Client: The target is a carboxymuconolactone decarboxylase-like domain-containing protein from Paenibacillus, with this sequence: MLQLLPELHRKYTDFVEEALRAEYLSPRDRALVELTSAMIIGDQEDLRKALISAKQEFITNEEIGQVAGIIAVAKTKKLFNETSTQEGILPQSSQSECCR

The starting minibinder is: NNSGLAMLLGLLLLDLIDKAQAAVEESRKGPGSKAAKRAKKEFKDRAEKVSKVKDEFEESIKKNGEDPADKHFAAFVKFVLERSKAIVAAQ

In silico complex, binder last:
Amino acid sequence: MLQLLPELHRKYTDFVEEALRAEYLSPRDRALVELTSAMIIGDQEDLRKALISAKQEFITNEEIGQVAGIIAVAKTKKLFNETSTQEGILPQSSQSECCR
Amino acid sequence: NNSGLAMLLGLLLLDLIDKAQAAVEESRKGPGSKAAKRAKKEFKDRAEKVSKVKDEFEESIKKNGEDPADKHFAAFVKFVLERSKAIVAAQ
Repeated sequence: MLQLLPELHRKYTDFVEEALRAEYLSPRDRALVELTSAMIIGDQEDLRKALISAKQEFITNEEIGQVAGIIAVAKTKKLFNETSTQEGILPQSSQSECCR
Repeated sequence: NNSGLAMLLGLLLLDLIDKAQAAVEESRKGPGSKAAKRAKKEFKDRAEKVSKVKDEFEESIKKNGEDPADKHFAAFVKFVLERSKAIVAAQ
């Protein structure tokens, strides 16, 4: 097991390097995807690195705010739909005591 | 100025939504539990911060030039803030 861990780590590193070397996304598009991924996952170190990379690709603060807004729309889909479709659709509903 | 506040506001908005989702989830698991009350308090504290930064952003727009995109973003933040507060209050 321990003799495999360094080899597995190296193979993983090689895979990551090949995936990131792919030519299908421009550097700017890749930076946007990495930023989006960091915002969704919520890891602060990844977010800090992604923000630096985004600035290096001349992504503006307004564009970063827009990415956050797009993510916000996606994140609220479940939150808003669950509260509107199942219970407590309107505060004045007399049927849902659990909403009070 | 505007651009720095817009970025900060966007990031705070994401955390606000996460805290709203947590408040709903904990309330479903245990209505009135300590975990649900804690999640609601964390949401309320973050909502206060988002509201303050939004107000600061709106003031910055007045001082530094009114870009339609900045106005639309501020309105979107207000909408999410108001809607999420109503949802959490109903829990």

Consultant: All the structures and binding effects here are computed estimates that only experiments could confirm.

Client: The first variant swaps binder L to I at position 13 and L to M at position 14, in helix 1. L13 touches target A72, and L14 sits against target M39, A68, I71 and A72. Would you expect weaker binding than the starting design?

Consultant: Yes, weaker binding is expected, and no reliable pose emerges. Both swaps stay hydrophobic, so this patch may be sensitive to shape. The starting design remains the current lead.

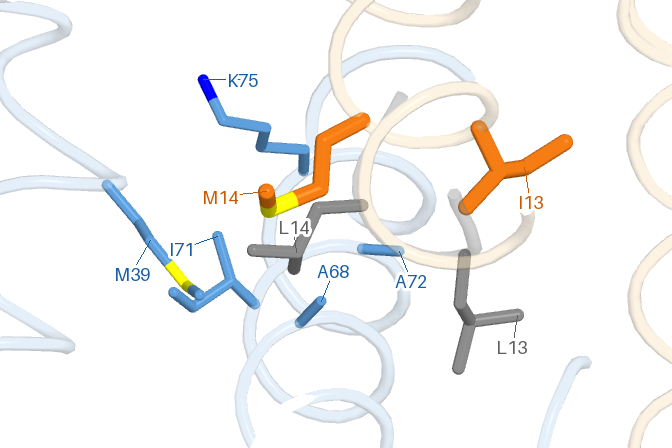
L to I at position 13 and L to M at position 14, with old side chains gray, new ones orange, and target M39, A68, I71, A72 and K75 blue. Each close-up shows one of several predicted models, with close polar atoms joined by dashes; the description keeps to bonds found in a majority of the models.

Client: Next are Q to E at position 21 and A to Q at position 90. Q21 hydrogen-bonds to the target's K75 backbone and touches its L79; A90 has no steady contact. Keep or toss?

Consultant: Either, as predicted binding is about the same, so the current lead stays. E21 only grazes those residues, and Q90 finds no partner. Binder S3 loses its hydrogen bond to target N61, and binder V24 leaves target L79, apparently at little cost.

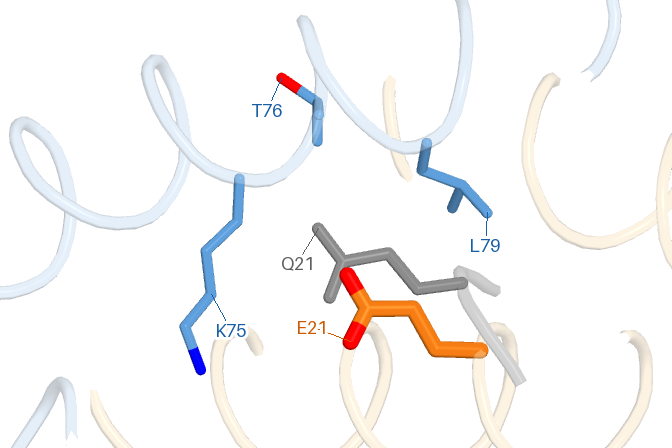
Q to E at position 21, beside target K75, T76 and L79.

Client: Take A to Q at position 20 and A to M at position 90. A20 brushes target L79, while A90 makes no lasting contact. How does that compare with the current lead?

Consultant: It is predicted to bind worse, with no dependable pose, so we drop it. A larger, polar residue may sit poorly beside the target's leucine, though the methionine could also be responsible.

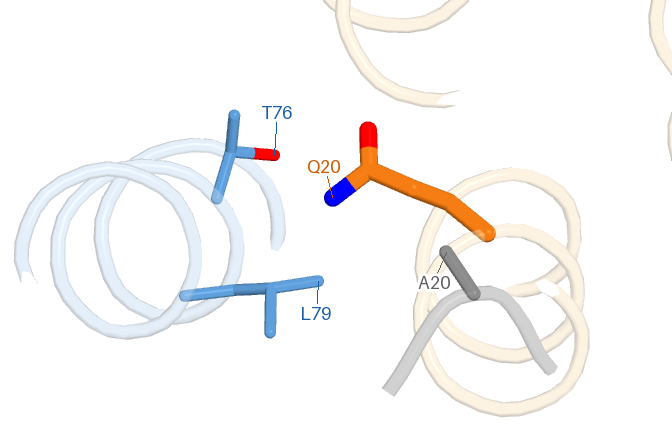
A to Q at position 20, near target T76 and L79.

Client: Now Q to E at position 21 comes with R to K at position 83. Q21 meets target K75 and L79, and R83, in helix 3, lies against target F80. Does this help or hurt?

Consultant: Neither, by the predictions, and the current lead stands. E21 touches target L79 and K83 retains target F80, plausibly because lysine also offers a long aliphatic stem. Binder S3 and V24 lose their contacts.

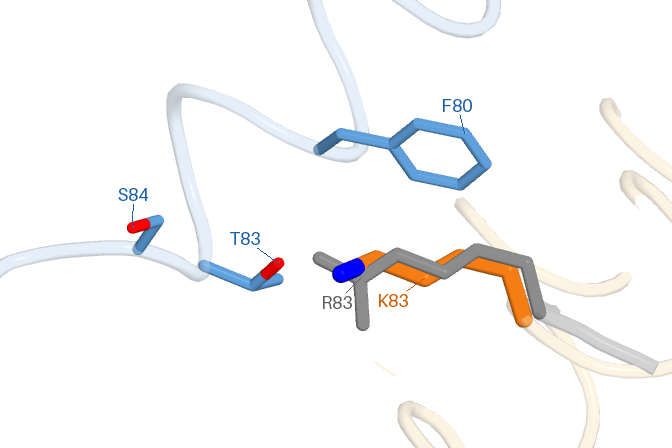
R to K at position 83, with target F80, T83 and S84.

Client: Summarise the effect of Q to E at position 21 with R to F at position 28. Q21 has those same contacts, and R28 forms a salt bridge with target E82.

Consultant: Predicted binding is essentially unaltered, so nothing is adopted. E21 touches target L79, F28 has no steady partner, and binder S3 and V24 again disengage. The salt bridge seems dispensable.

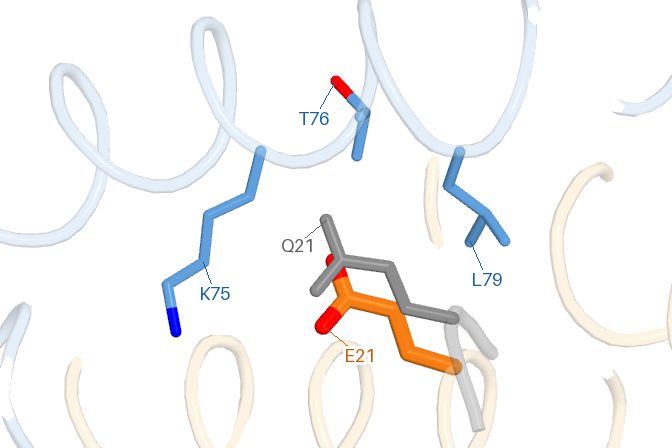
Q to E at position 21, shown with target K75, T76 and L79.

Client: Consider L to I at position 14 and F to Y at position 79. L14 contacts target M39, A68, I71 and A72, and F79 grazes target F80. Is this a better binder than the current lead?

Consultant: Yes, it is predicted to be better, and it becomes the current lead. I14 keeps those partners and adds target K75, while Y79 rests against target F80. The pose shifts: binder A20 meets target L79, binder V24 moves to target T83, and binder R28 trades its salt bridge for a hydrogen bond to the target's E82 backbone. The helices may seat better, but neither swap can take sole credit.

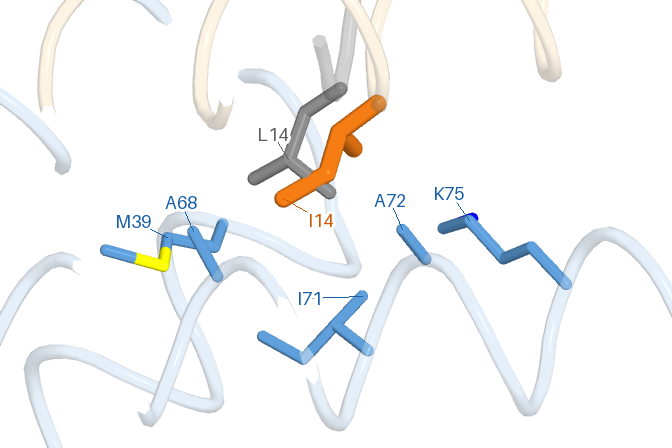
L to I at position 14, among target M39, A68, I71, A72 and K75.

Client: Next come I to L at position 14, K to L at position 71, H to F at position 72 and Y to L at position 79. I14 occupies the patch around target A68, Y79 touches target F80, and the others lack steady contacts. Would you anticipate weaker binding?

Consultant: Yes, it is predicted to weaken, with no trustworthy pose, so we keep the current lead. Both recently adopted side chains are gone, which may explain it, although the added hydrophobic residues could contribute.

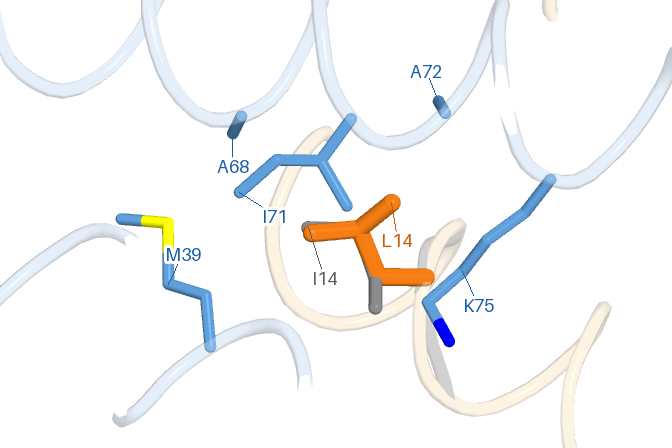
I to L at position 14, laid onto the earlier design's pose, with target M39, A68, I71, A72 and K75.

Client: Try I to Y at position 17, A to D at position 20, R to W at position 28 and A to S at position 90. I17 contacts target A72, K75, T76 and L79; A20 touches target L79; R28 bonds to the target's E82 backbone; A90 grazes target Q86. Keep or toss?

Consultant: Toss; predicted binding is far worse, and the pose is uncertain. Tyrosine may crowd the target helix, and aspartate would put a charge against a leucine, but the swaps cannot be separated.

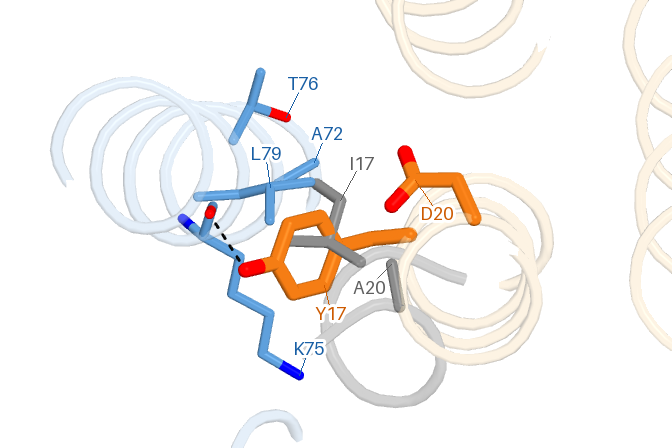
I to Y at position 17 and A to D at position 20, facing target A72, K75, T76 and L79.

Client: What about L to F at position 11 and D to N at position 18? L11 touches target M39, and D18 forms a salt bridge with target K75. How does this compare?

Consultant: It is predicted to bind far worse and has no convincing pose, so it goes. Asparagine lacks the charge for that salt bridge, and phenylalanine may be too bulky. Either could matter.

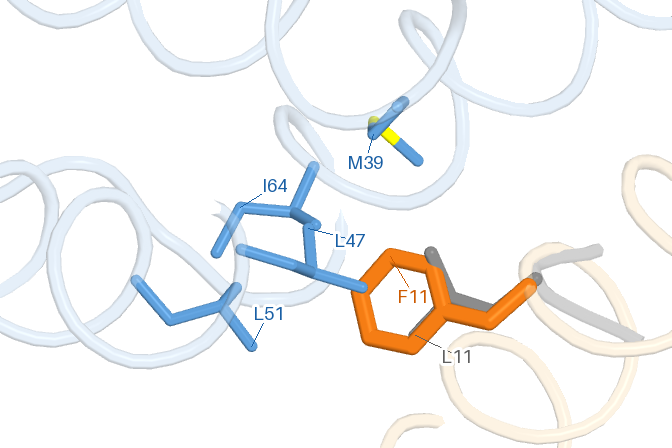
L to F at position 11, with target M39, L47, L51 and I64.

Client: Then Y to F at position 79 and V to E at position 80. Y79 lies against target F80, and V80 against target T76. Help or hurt?

Consultant: They hurt badly in the prediction, leaving no reliable pose, and are discarded. The starting design accommodated phenylalanine at 79, so I suspect the charge replacing a packed valine, though that is unproven.

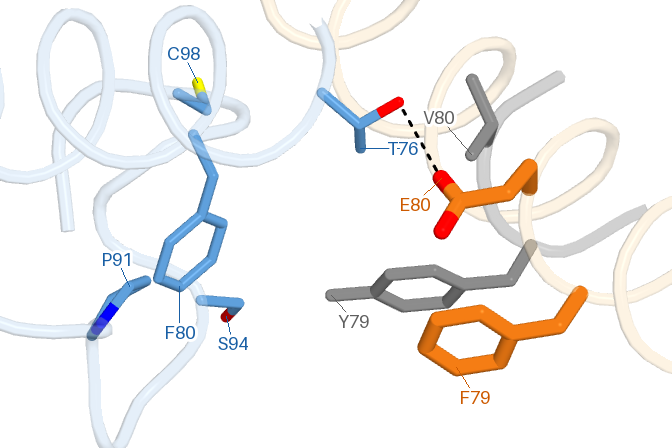
Y to F at position 79 and V to E at position 80, near target T76, F80, P91, S94 and C98.

Client: Summarise I to L at position 17 with R to A at position 28. I17 contacts target A72, K75, T76 and L79, and R28 bonds to the target's E82 backbone.

Consultant: Predicted binding is enhanced, making this the current lead. L17 keeps those partners except L79, and A28 has no steady contact. The contacts don't explain the gain, though both new residues favor helix formation, which may help.

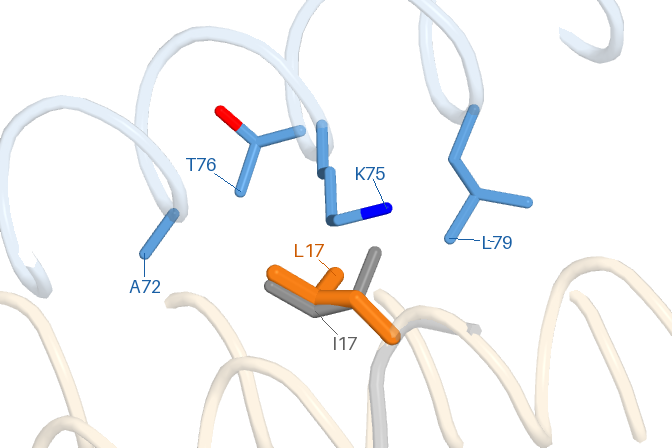
I to L at position 17, against target A72, K75, T76 and L79.

Client: Now E to K at position 56, D to S at position 67, H to K at position 72 and R to K at position 83. Only R83 has a steady partner, target F80. Is this the better binder?

Consultant: No, it is predicted to be poorer, and we leave it. K83 retains target F80, but binder V80 loses target T76 and binder Q91 loses a hydrogen bond to target Q86. Lysine at 83 was tolerated earlier, so the charge changes away from the interface may be acting indirectly.

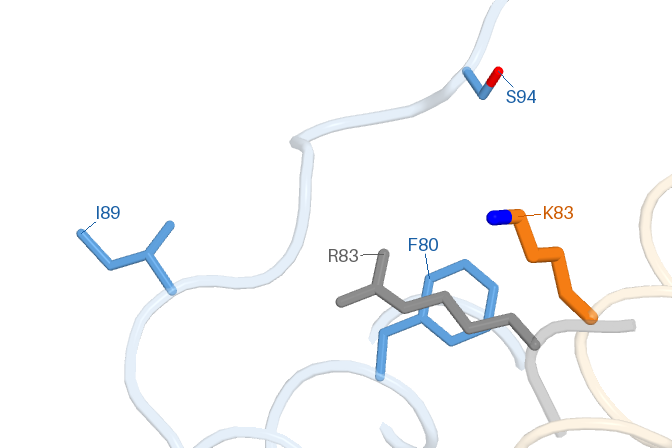
R to K at position 83, beside target F80, I89 and S94.

Client: Next are Q to I at position 21 and S to I at position 84. Q21 now hydrogen-bonds to target E82, and S84 brushes target L79. Would you expect weaker binding?

Consultant: Yes, much weaker in the prediction, so the current lead stays. Both isoleucines and binder V24 touch target L79, and I21 also reaches target K78. However, the hydrogen bonds to target E82 and Q86 disappear, as does binder V80's contact with target T76. Extra bulk around that leucine may displace helix 3.

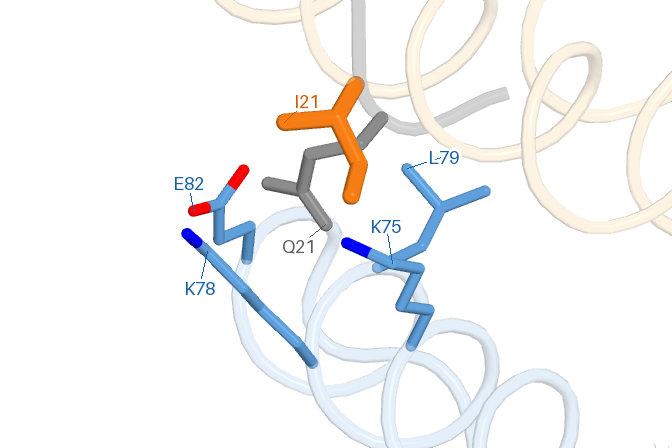
Q to I at position 21, with target K75, K78, L79 and E82.

Client: Take G to L at position 10, H to K at position 72, F to L at position 73 and F to W at position 76. G10 grazes target A68, F76 touches target V73, and the others have no steady partners. Keep or toss?

Consultant: Keep; predicted binding improves, and this is now the current lead. L10 covers target G65, A68 and G69, and W76 spans target A72 and V73, although binder L13 loses target A72. K72 and L73 make no steady contact. The target's small glycines and alanines probably leave room that larger hydrophobic side chains can fill.

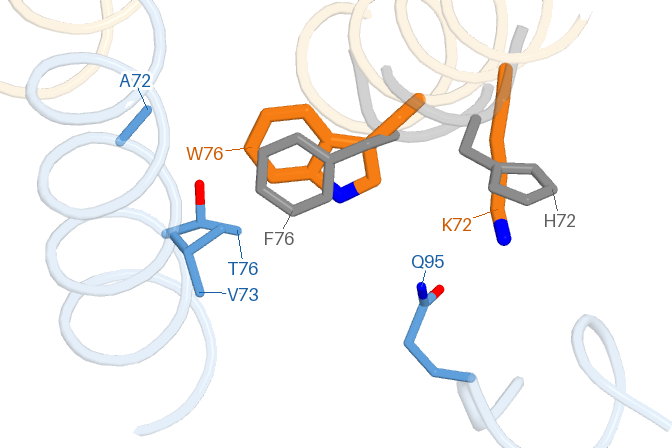
F to W at position 76 and H to K at position 72, with target A72, V73, T76 and Q95.

Client: How does L to R at position 10 with L to A at position 11 compare? L10 covers target G65, A68 and G69, and L11 touches target M39.

Consultant: It is predicted to bind far worse, so we drop it. R10 retains target G65 and A68, while A11 loses its contact. Binder L13 regains target A72, but binder S3, M7 and I14 lose target E62, N61 and M39 respectively. A charge on this nonpolar surface, beside a shortened side chain, probably loosens helix 1.

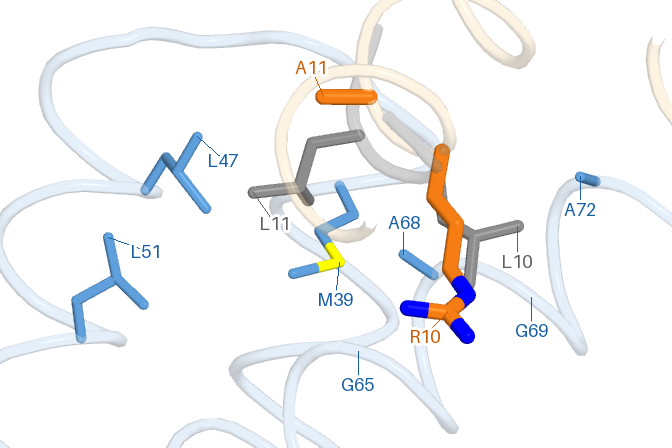
L to R at position 10 and L to A at position 11, with target M39, L47, L51, G65, A68, G69 and A72.

Client: Do L to T at position 10 and W to Q at position 76 help or hurt? L10 lies over target G65, A68 and G69, and W76 over target A72 and V73.

Consultant: They are predicted to hurt and are not kept. T10 reaches only target A68, Q76 has no steady partner, and binder V80 loses target T76. This supports the idea that hydrophobic bulk matters at one or both positions.

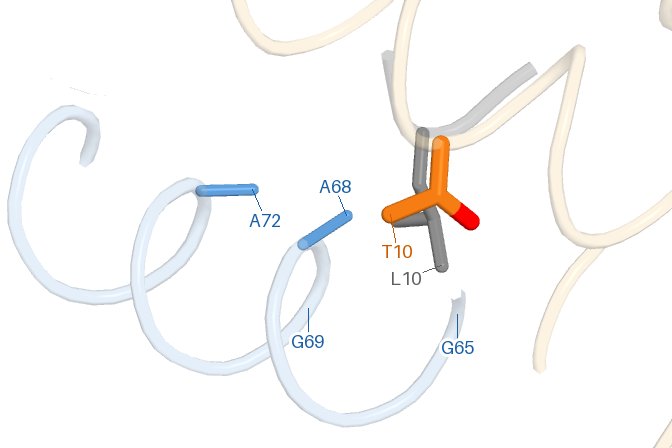
L to T at position 10, facing target G65, A68, G69 and A72.

Client: Summarise L to H at position 12 with K to D at position 49, in helix 2. Neither old residue steadily contacts the target.

Consultant: Predicted binding is enhanced, so this becomes the current lead. Neither new residue has a steady partner either, so the contacts offer no explanation.

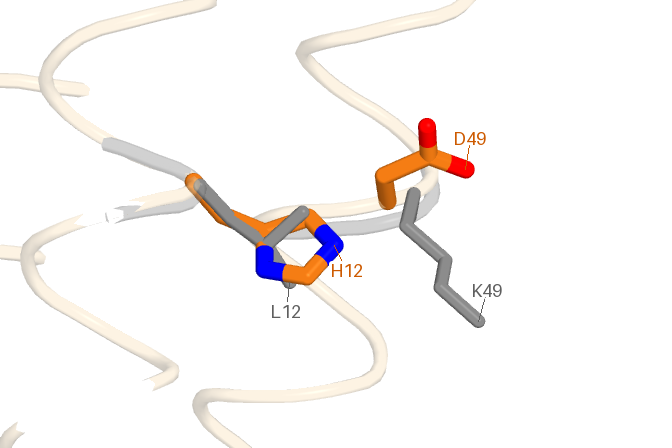
L to H at position 12 and K to D at position 49, with no target residue close enough to be drawn.

Client: Which design is best overall?

Consultant: That last variant, with a confidently modelled interface and far better predicted binding than the start. Its sequence is: NNSGLAMLLLLHLIDLLDKAQAAVEESAKGPGSKAAKRAKKEFKDRAEDVSKVKDEFEESIKKNGEDPADKKLAAWVKYVLERSKAIVAAQ

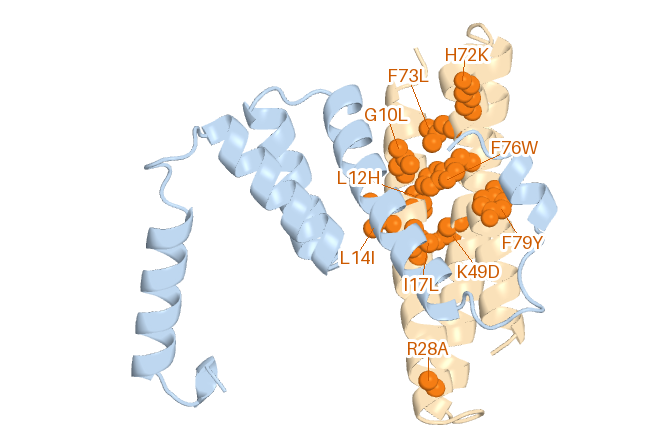
The whole final complex, with the target pale blue, the binder pale orange and side chains that differ from the start as orange spheres.

Client: So what does this target want from a binder?

Consultant: The predictions favor a hydrophobic stripe along binder helix 1. M7 meets target N61, I64 and G65; L10 covers target G65, A68 and G69; L11 and I14 meet target M39; and I14 and L17 share target A72 and K75. On helix 3, they favor a large aromatic at 76 over target A72 and V73, valine at 80 against target T76, and the long stem of R83 and hydrophobic I87 against target F80.

Polar contacts line the edges: binder N1 and S3 with target E62, an acid at 18 with target K75, and glutamines at 21 and 91 with target E82 and Q86. Arginine at 28 appears unnecessary.

Since swaps came in groups, the cautions are inferences. The predictions disfavor charged or polar residues at binder positions 10, 20, 76 and 80, large aromatics at 11 and 17, shrinking L11, neutralising D18, and crowding target L79.